Tuning a minibinder against a Porphyromonas Ig-like protein

The starting design is a 63-residue helical minibinder that lays its second and third helices against a bacterial group 2 Ig-like protein from Porphyromonas. All structures and outcomes here are model predictions, not laboratory measurements.

Target: MKSTYLSLTLALLTLAFLTSCGPDALKPKVEVTDLSFKATTATLQPGATLQLIATVTPSGAKVTFTSDNTAVATVSETGLVKAVALGTATITAQAGDKKATCVITVAEAKNVTIFNKLDGQKYPSGSTIDYVATISEEKARSYDPELFFSVLKTEQYSGSMTFDTPIDGGVCLGDQCKPAKNLPLFTAKITLISDDEGVDPDEYGKKKGEMTPLNTHIKLNTKAGETYKNRMTIEFAPLMGEGETLKWTINLAITVK

Starting binder: GLEEKIEKVLKEYLKKSKKERKKEFKKFFFEILDIVNSAVSDPEEIVEIMDEVMEYVKEEDKK

In silico complex, binder last:
């Protein structure tokens, strides 16, 4: 790329030797004009890792990473974060004079997380998930969001799904399935089977190592070139024991092409 | 058409044992729903068709 050599300026560091000037003494410095993180916050469990994505302009400029609290979270030279202990840590990327930050919260593992296959991220309870997709008109007629429950231990819940804009299509929670016409709320008792368990092939159709799909197919009624928007709230309250209610907010933005 | 696609999925499901049908019910439900959702625009008609299919399965389970 010609920009790095065209935009470089004389290095002041070599002033004492500029009188004997050779080509190497005049190598330009690359001025960084922008630096940002894709995500500016994240929640991890102890032992989890997260590869931070920093975008720098010009591309290829050196980016360094630091953590203000390595007892809570560390970061590698490449931006790989490792969660160590409960608390918060701010990860700073720096390139030239530009800085970007990402706040890492390390929290206790909850039994259930939601996996978004589109971004490859697992979202703990309390998260807001921005689900952004572009789909065909054919898929829009009965769209299955690529969301899954990841479960540590098999447990029974009172489950609910709430839709800010009532949906058409169909939903299942546990063994209860319902076709949906203008449906604002669906509740049922559900057994969430842990990822490490599964009854291959005998029960619930879940194999060991697989996550449980959301089981919601939405008829979007959205024309090509337009974006379907909705907000879905999912709650799981444990039926047995002293667990807290698990909750997610999912902002759907689905463009039909 | 629509009736032919539903009948195909329904016949394959009903060939299964009662134990297998219980296990695979969610898969069957969404297979039928996706067919009907794709072919029918009126949500009320979709619900009516789905209710008819589910009632048929319920009656076959009594045999």
């Amino acid at each position: 790329m010609k920009s790095t050599y065209l935009s470089l300026t004389l290095a002041l560091l070599t002033l004492a030797f500029l009188t004997s000037c050779g080509p190497d003494a005049l190598k330009p410095k690359v001025e960084v004009t922008d630096l940002s993180f894709k995500a500016t916050t994240a929640t991890l469990q102890p032992g989890a890792t997260l590869q931070l994505i920093a975008t720098v302009t010009p591309s290829g400029a050196k980016v360094t990473f630091t953590s203000d609290n390595t007892a809570v979270a560390t970061v590698s030279e490449t931006g790989l974060v490792k969660a160590v202990a409960l608390g918060t840590a701010t990860i700073t990327a720096q390139a030239g004079d530009k800085k970007a930050t990402c706040v890492i919260t390390v929290a206790e593992a909850k039994n259930v997380t939601i996996f978004n296959k589109l971004d490859g991220q697992k979202y703990p309870s309390g998260s807001t998930i921005d689900y952004v997709a572009t789909i065909s008109e054919e898929k829009a007629r009965s769209y299955d969001p690529e969301l899954f429950f990841s479960v540590l231990k098999t447990e029974q819940y009172s489950g609910s799904m709430t839709f800010d804009t009532p949906i058409d299509g169909g939903v299942c929670l546990g063994d209860q399935c319902k076709p949906a016409k203008n449906l604002p709320l669906f509740t049922a008792k559900i057994t969430l089977i842990s990822d490490d368990e599964g009854v291959d092939p005998d029960e619930y159709g879940k194999k060991k190592g697989e996550m449980t799909p959301l089981n919601t197919h939405i008829k979007l009624n959205t024309k090509a070139g337009e974006t379907y928007k909705n907000r879905m709230t999912i709650e799981f309250a444990p039926l047995m024991g002293e667990g807290e209610t698990l909750k997610w907010t999912i902002n759907l933005a689905i463009t039909v092409k | 058409g629509l009736e032919e696609k539903i009948e195909k999925v329904l016949k394959e499901y009903l060939k299964k044992s009662k134990k297998e049908r219980k296990k695979e019910f969610k898969k069957f439900f969404f297979e039928i729903l996706d067919i009907v959702n794709s072919a029918v625009s009126d949500p009320e008609e979709i619900v009516e068709i789905m209710d008819e299919v589910m009632e048929y399965v319920k009656e076959e389970d009594k045999k």

On the binder's second helix, Phe29 and Phe30 cover the target strands around Cys172 and Cys177, while Asp34 hydrogen-bonds to the target's Ser142 and His217. On the third helix, Val47 and Met50 meet the target's Pro179, and Glu44 forms a salt bridge with its Lys181.

Each design alters the template, meaning the best binder so far. Substituted residues are always the binder's, and the partners they touch are the target's.

1. Q: Lys23 grazes the loop around Tyr204, and Phe29 rests on Cys172, Cys177, Lys178 and Pro179. What do Lys23 to Ala and Phe29 to Tyr do to binding? A: Predicted binding becomes much weaker, with no reliable placement on the target. A hydroxyl may be unwelcome in this largely nonpolar patch, though the alanine could also contribute.

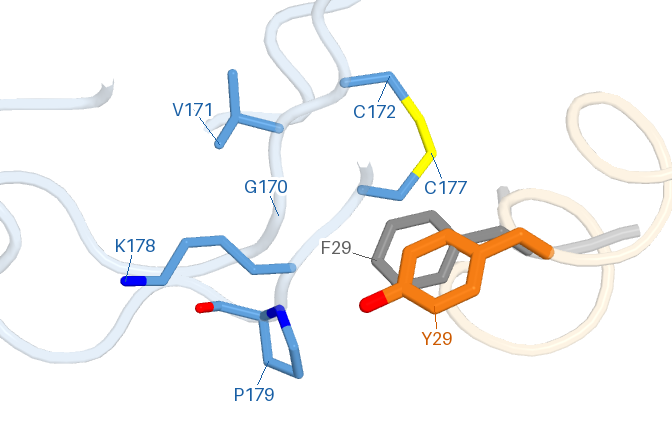
Phe29 to Tyr near Cys172, Cys177 and Pro179, with the old side chain gray, the new one orange and target residues blue. These views use one predicted model apiece and draw its polar contacts as dashes; only those that persist from model to model count as bonds in the text.

2. Q: Phe30 covers Gly170, Val171, Cys172, Asn215 and His217, and the backbone of loop residue Val40 bonds to Lys219. Would Phe30 to Glu with Val40 to Gln bind less well than the template? A: Yes, far less well, the model predicts. Gln40 keeps the backbone bond. Glu30 hydrogen-bonds to Asn215 but leaves Gly170 and Val171, probably a poor trade for a broad ring.

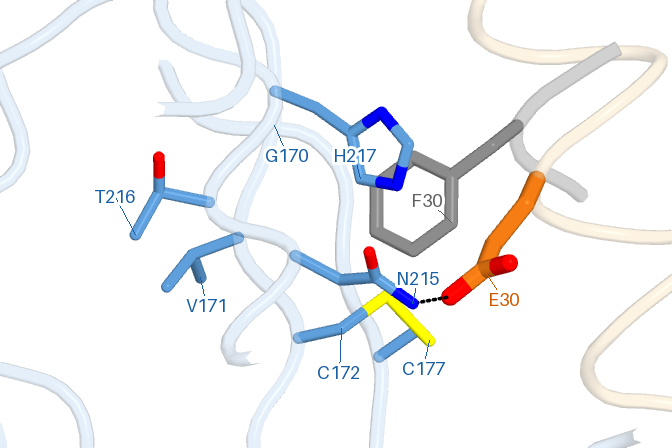
Phe30 to Glu beside Gly170, Val171, Asn215 and His217.

3. Q: Asn37 hydrogen-bonds to Ser142 and, through its backbone, Lys219, while Asp51 skims Pro179. Would Asn37 to Leu and Asp51 to Met change binding? A: Yes, it is predicted to be far weaker, and the binder finds no convincing position. Leucine may be too greasy for this polar spot, but the two effects cannot be separated.

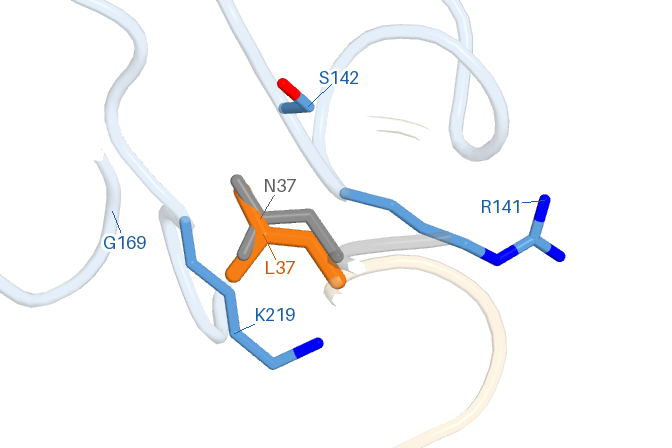
Asn37 to Leu near Ser142 and Lys219.

4. Q: Glu31 has no lasting partner, and Pro43 leans on Asp168 and Lys181. What is the impact of Glu31 to Lys and Pro43 to Asp? A: Computed binding strength drops sharply, leaving the docking uncertain. One possibility is repulsion between the new aspartate and Asp168.

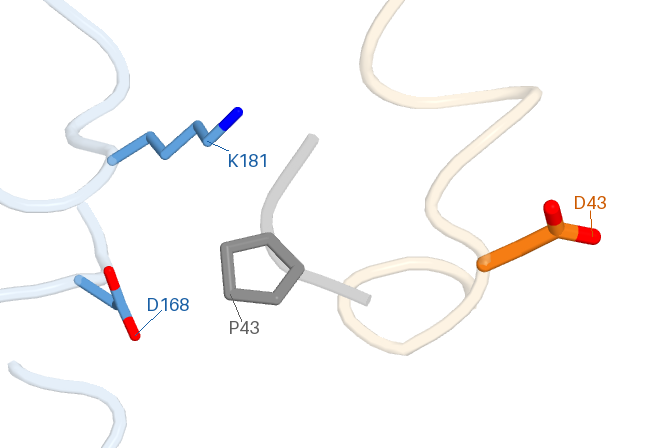
Pro43 to Asp near Asp168 and Lys181, with the variant overlaid on the earlier design's pose.

5. Q: Next to Asn37 and its bonds to Ser142 and Lys219, Ser38 just brushes Arg141. Which way do Asn37 to Ser and Ser38 to Tyr push binding? A: Upward, in the prediction, and this becomes the template. Ser37 keeps only the backbone bond, Tyr38 lies against Glu138 and Arg141, and the binder's Phe29 gains Gly170. The tyrosine plausibly helps by reaching a target helix that serine hardly could.

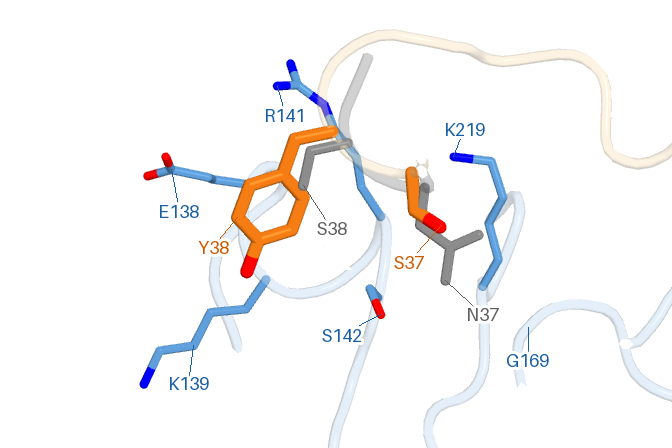
Asn37 to Ser and Ser38 to Tyr near Glu138, Arg141, Ser142 and Lys219.

6. Q: Tyr38 now meets Glu138 and Arg141, and Ser41 grazes Lys219. What consequence do Tyr38 to Arg and Ser41 to Asn have? A: Essentially none for predicted binding, so the template stays. Arg38 touches Arg141 and hydrogen-bonds to the backbones of Glu138 and Ser142, while Asn41 remains peripheral. Those bonds may compensate for the missing ring.

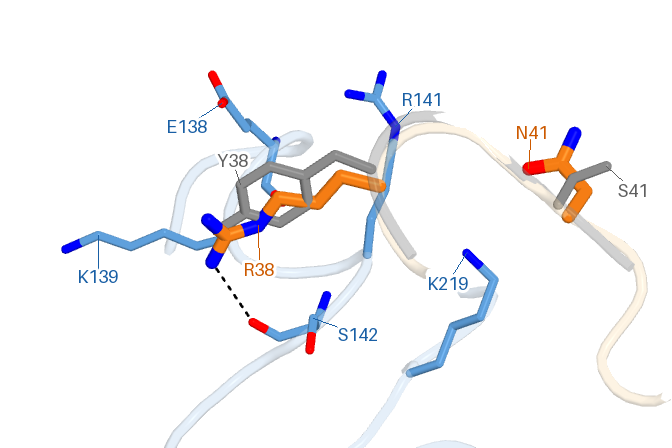
Tyr38 to Arg and Ser41 to Asn near Glu138, Arg141, Ser142 and Lys219.

7. Q: Phe29 spans the patch from Gly170 to Pro179, and Ile46 touches Lys219. Would Phe29 to Met with Ile46 to Tyr bind less well? A: Yes, much less well by prediction, without a dependable binding position. Flexible methionine may be a poor stand-in for a flat ring, and the larger tyrosine could crowd its neighbours.

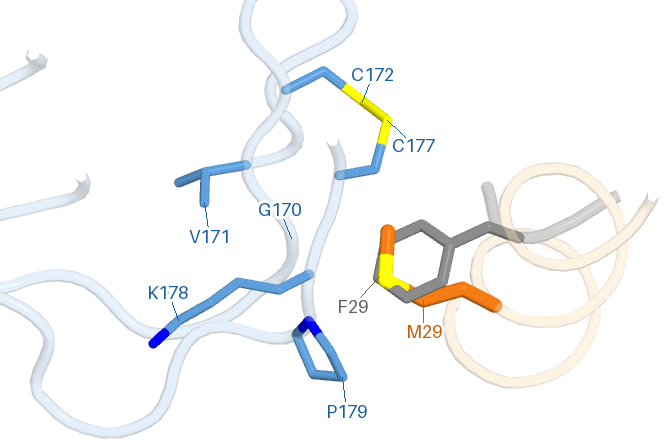
Phe29 to Met beside Gly170, Cys172, Cys177 and Pro179.

8. Q: Lys23 contacts Glu203, and Lys26 contacts Cys172. Would Lys23 to His and Lys26 to Pro make the binder behave any differently? A: Yes, it is predicted to bind more strongly, and both substitutions join the template. His23 and the binder's Glu24 settle against Tyr204, and Pro26 touches both Cys172 and Cys177, although binder residues 37 and 40 lose their backbone bonds to Lys219. Proline often disrupts helices, but here its compact, nonpolar ring may suit the cysteines. Either substitution could drive the gain.

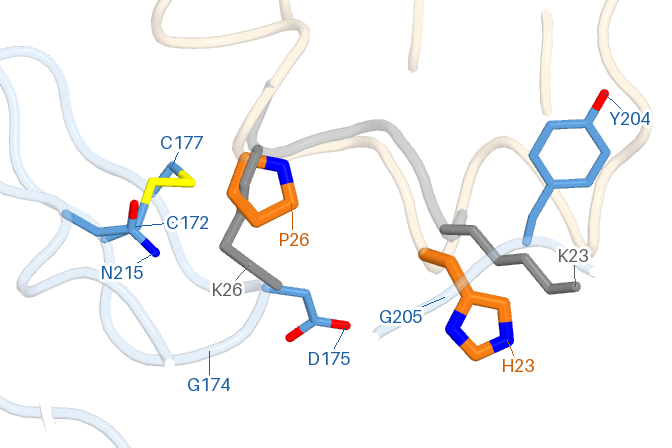
Lys26 to Pro and Lys23 to His near Cys172, Cys177 and Tyr204.

9. Q: Lys22 skims Asp175, and Phe29 sits over the cysteines and Pro179. How do Lys22 to Glu and Phe29 to Trp affect binding strength? A: It falls steeply in the model. Trp29 keeps the same partners, but Glu22 has none and the binder's Pro26 loses Cys177. The larger ring may displace its neighbours, or Asp175 may repel the glutamate.

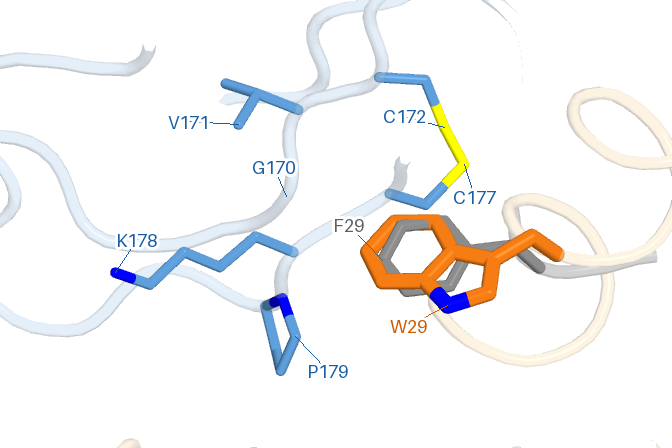
Phe29 to Trp beside Cys172, Cys177 and Pro179.

10. Q: Phe29 holds that same patch, while Ile46 now only brushes Lys219. In which direction do Phe29 to Leu and Ile46 to Thr move binding? A: Far downward, as predicted, and no trustworthy pose emerges. Leucine is nonpolar too, which hints that shape matters, though threonine could also destabilize the third helix.

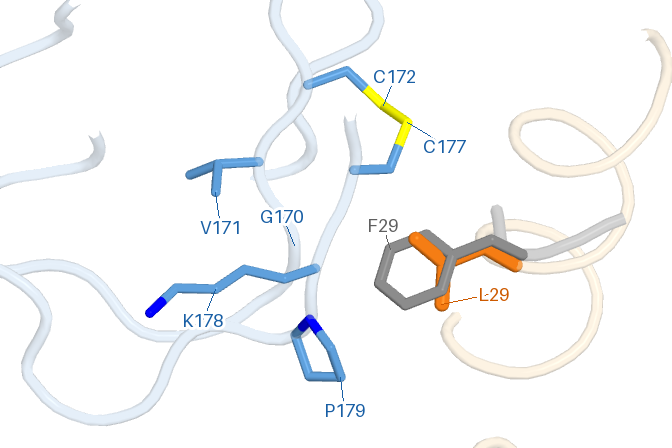
Phe29 to Leu beside Cys172, Cys177 and Pro179.

11. Q: Phe29 covers both cysteines, and Asp34 hydrogen-bonds to Ser142 and His217. What follows from Phe29 to Tyr and Asp34 to Tyr? A: Modelled binding becomes much weaker. Tyr29 retains only Cys177 and Lys178, and Tyr34 touches the aspartate's partners without bonding to them. Both losses probably matter.

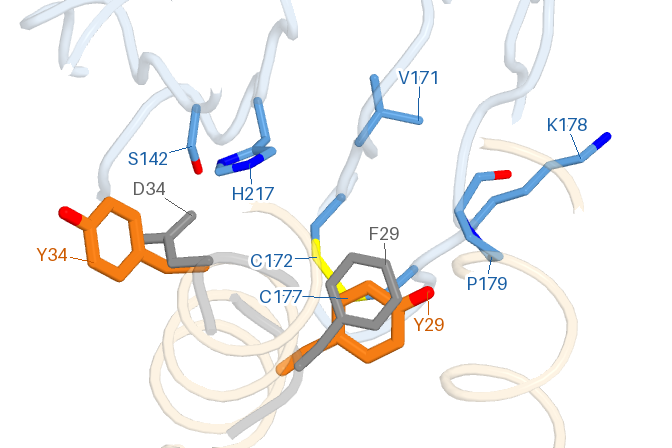
Phe29 to Tyr and Asp34 to Tyr near Ser142, Cys177, Lys178 and His217.

12. Q: Phe29 reaches from Gly170 to Pro179, and Glu44 pairs with Lys181. Would Phe29 to Met with Glu44 to Asn bind less well? A: Yes, the expected loss is large. The binder shifts, Met29 holds only Cys177, and neutral Asn44 drops the salt bridge. Losing the ring and the charge together likely loosens both helices' grip.

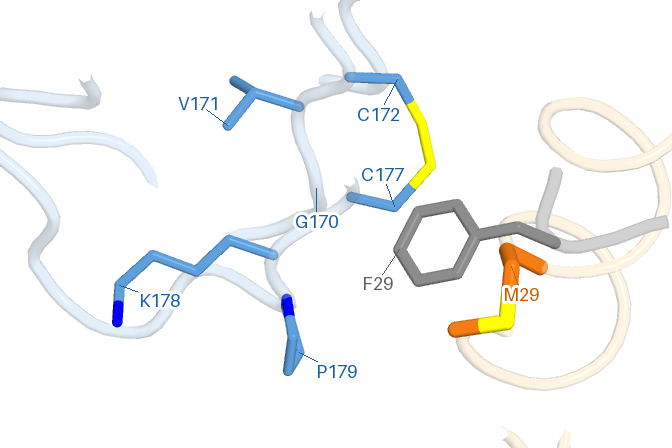
Phe29 to Met near Cys172, Cys177 and Pro179.

13. Q: Lys19 has no steady partner, while Phe30 bridges Gly170 through Cys172 and Asn215 through His217. Would Lys19 to His and Phe30 to His alter binding? A: Yes, it is computed to be far weaker. His19 gains a hydrogen bond to Asp200, but His30 contacts only His217, bonding to it while the binder's Asp34 stops doing so. The smaller, polar ring seems unable to span both strands.

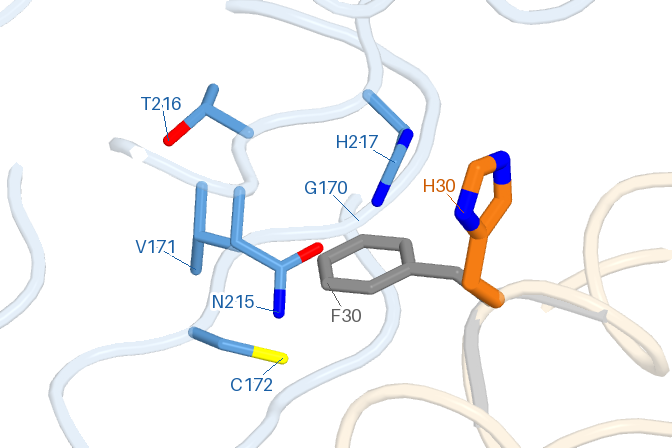
Phe30 to His beside Val171, Cys172 and His217.

14. Q: Met50 and Met54 both rest on Pro179. What impact do Met50 to Asn and Met54 to Arg have? A: Predicted binding strength decreases greatly. Asn50 hardly reaches Pro179, Arg54 bonds to the backbone of Cys177, and the binder shifts, taking its Phe29 off Gly170 and Cys172. Nonpolar cover over Pro179 probably helps hold the pose.

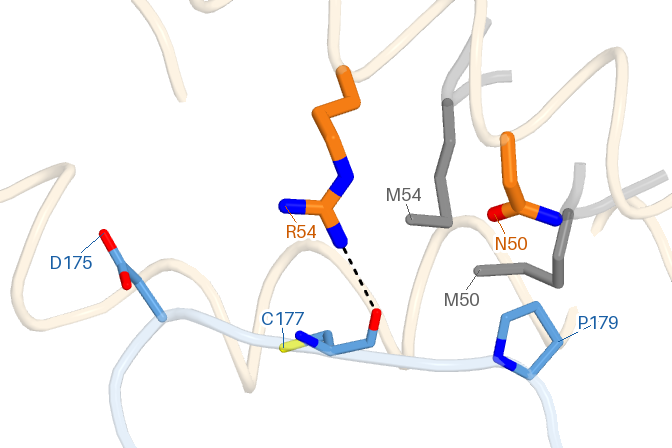
Met50 to Asn and Met54 to Arg near Asp175, Cys177 and Pro179.

15. Q: His23 lies against Tyr204, and Tyr38 against Glu138 and Arg141. Which way do His23 to Lys and Tyr38 to Glu send binding? A: Sharply downward, the model says. Lys23 merely grazes Val199, and Glu38 makes no lasting contact, perhaps repelled by Glu138. Both ends of the helix lose a foothold.

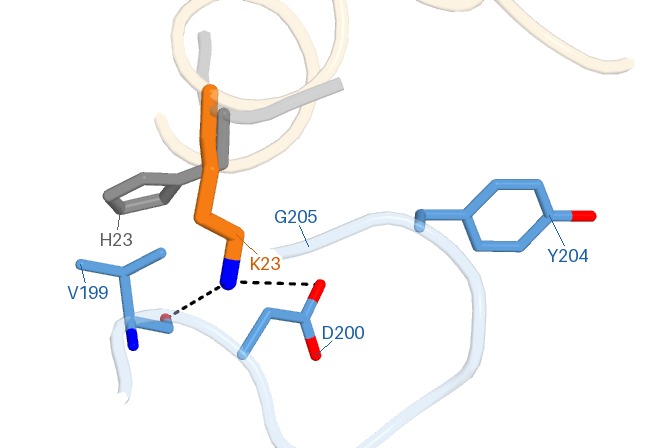
His23 to Lys near Val199 and Tyr204.

16. Q: Ser37 lightly touches Arg141 and Ser142, and Tyr38 meets Glu138 and Arg141. What do Ser37 to Asn and Tyr38 to Phe do? A: Predicted binding becomes weaker. Yet Asn37 recovers its bonds to Ser142 and Lys219, and Phe38 keeps the tyrosine's partners. The contacts do not explain this decline, which could come from either substitution.

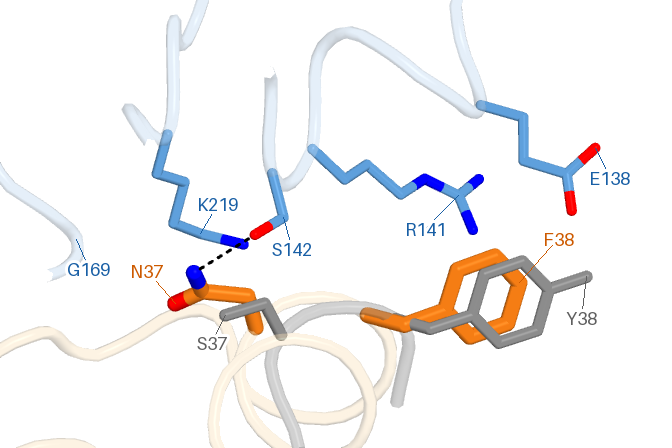
Ser37 to Asn and Tyr38 to Phe near Glu138, Arg141, Ser142 and Lys219.

17. Q: His23 contacts Tyr204, and Phe30 joins the Val171 and His217 strands. Would His23 to Leu with Phe30 to Asn bind less well? A: Yes, far less well in the prediction. Leu23 leaves Tyr204, and Asn30 keeps only His217. As with glutamate and histidine at position 30, a new hydrogen bond apparently cannot replace broad nonpolar contact.

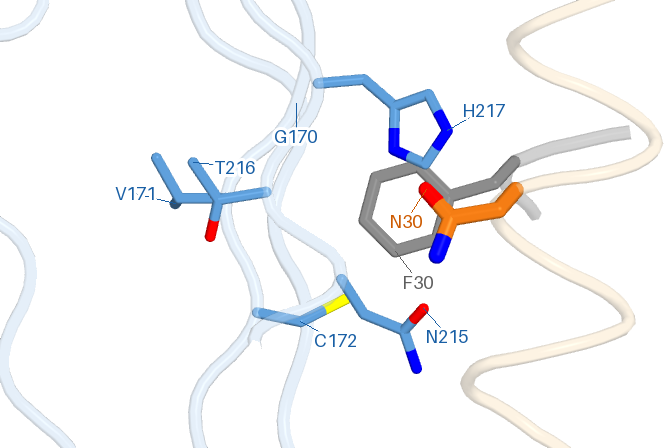
Phe30 to Asn beside Val171, Cys172 and His217.

18. Q: Leu33 sits on Gly169, and Met54 on Pro179. Would Leu33 to Ser and Met54 to Leu make any difference? A: Yes, binding is expected to be much weaker. Ser33 scarcely reaches Gly169, and Leu54 loses Pro179. Both replacements may simply be too short.

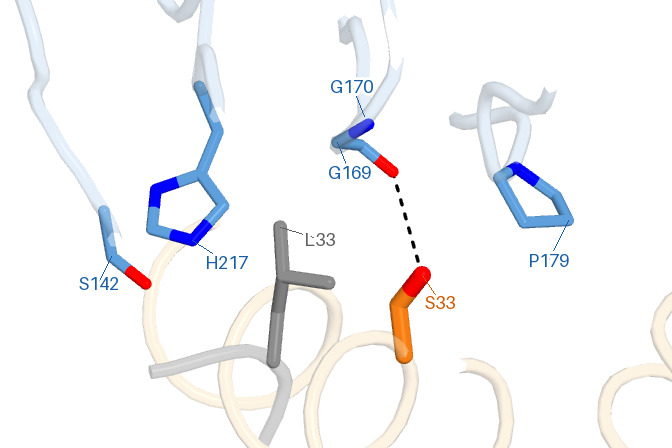
Leu33 to Ser near Gly169 and Gly170.

The best overall is design 8, which carries Lys23 to His, Lys26 to Pro, Asn37 to Ser and Ser38 to Tyr. It has a confidently modelled interface and is predicted to bind far better than the start.

Final binder: GLEEKIEKVLKEYLKKSKKERKHEFPKFFFEILDIVSYAVSDPEEIVEIMDEVMEYVKEEDKK

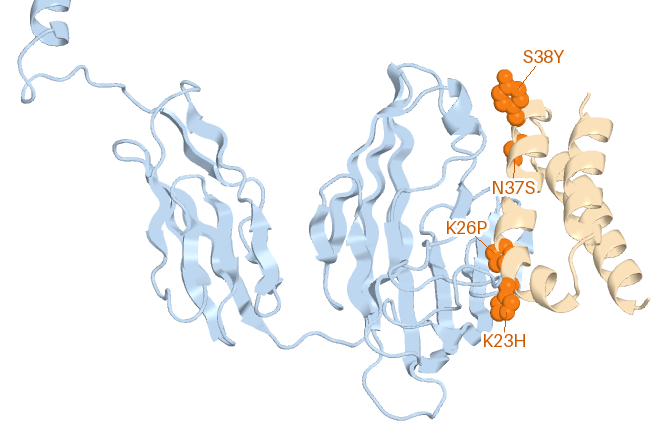
The final complex, with the target pale blue, the binder pale orange and side chains that differ from the start as orange spheres.

What does this target want? Substitutions came in pairs, so individual preferences are inferences. At the centre, the predictions favor phenylalanine at binder positions 29 and 30, covering the target's cysteines and neighbouring strands. Every design replacing either fared far worse, even with another aromatic residue.

Around that core, they favor Leu33 over the target's Gly169, Met50 and Met54 over its Pro179, Asp34 bonding to its Ser142 and His217, and Glu44 opposite its Lys181. Toward the edges, they favor His23 against the target's Tyr204, compact Pro26 by its cysteines, and Ser37 with tyrosine, or possibly arginine, at 38 to reach its Glu138 and Arg141. They argue against acidic residues at binder positions 38 and 43, shortening the nonpolar side chains, and trading broad packing for an isolated hydrogen bond.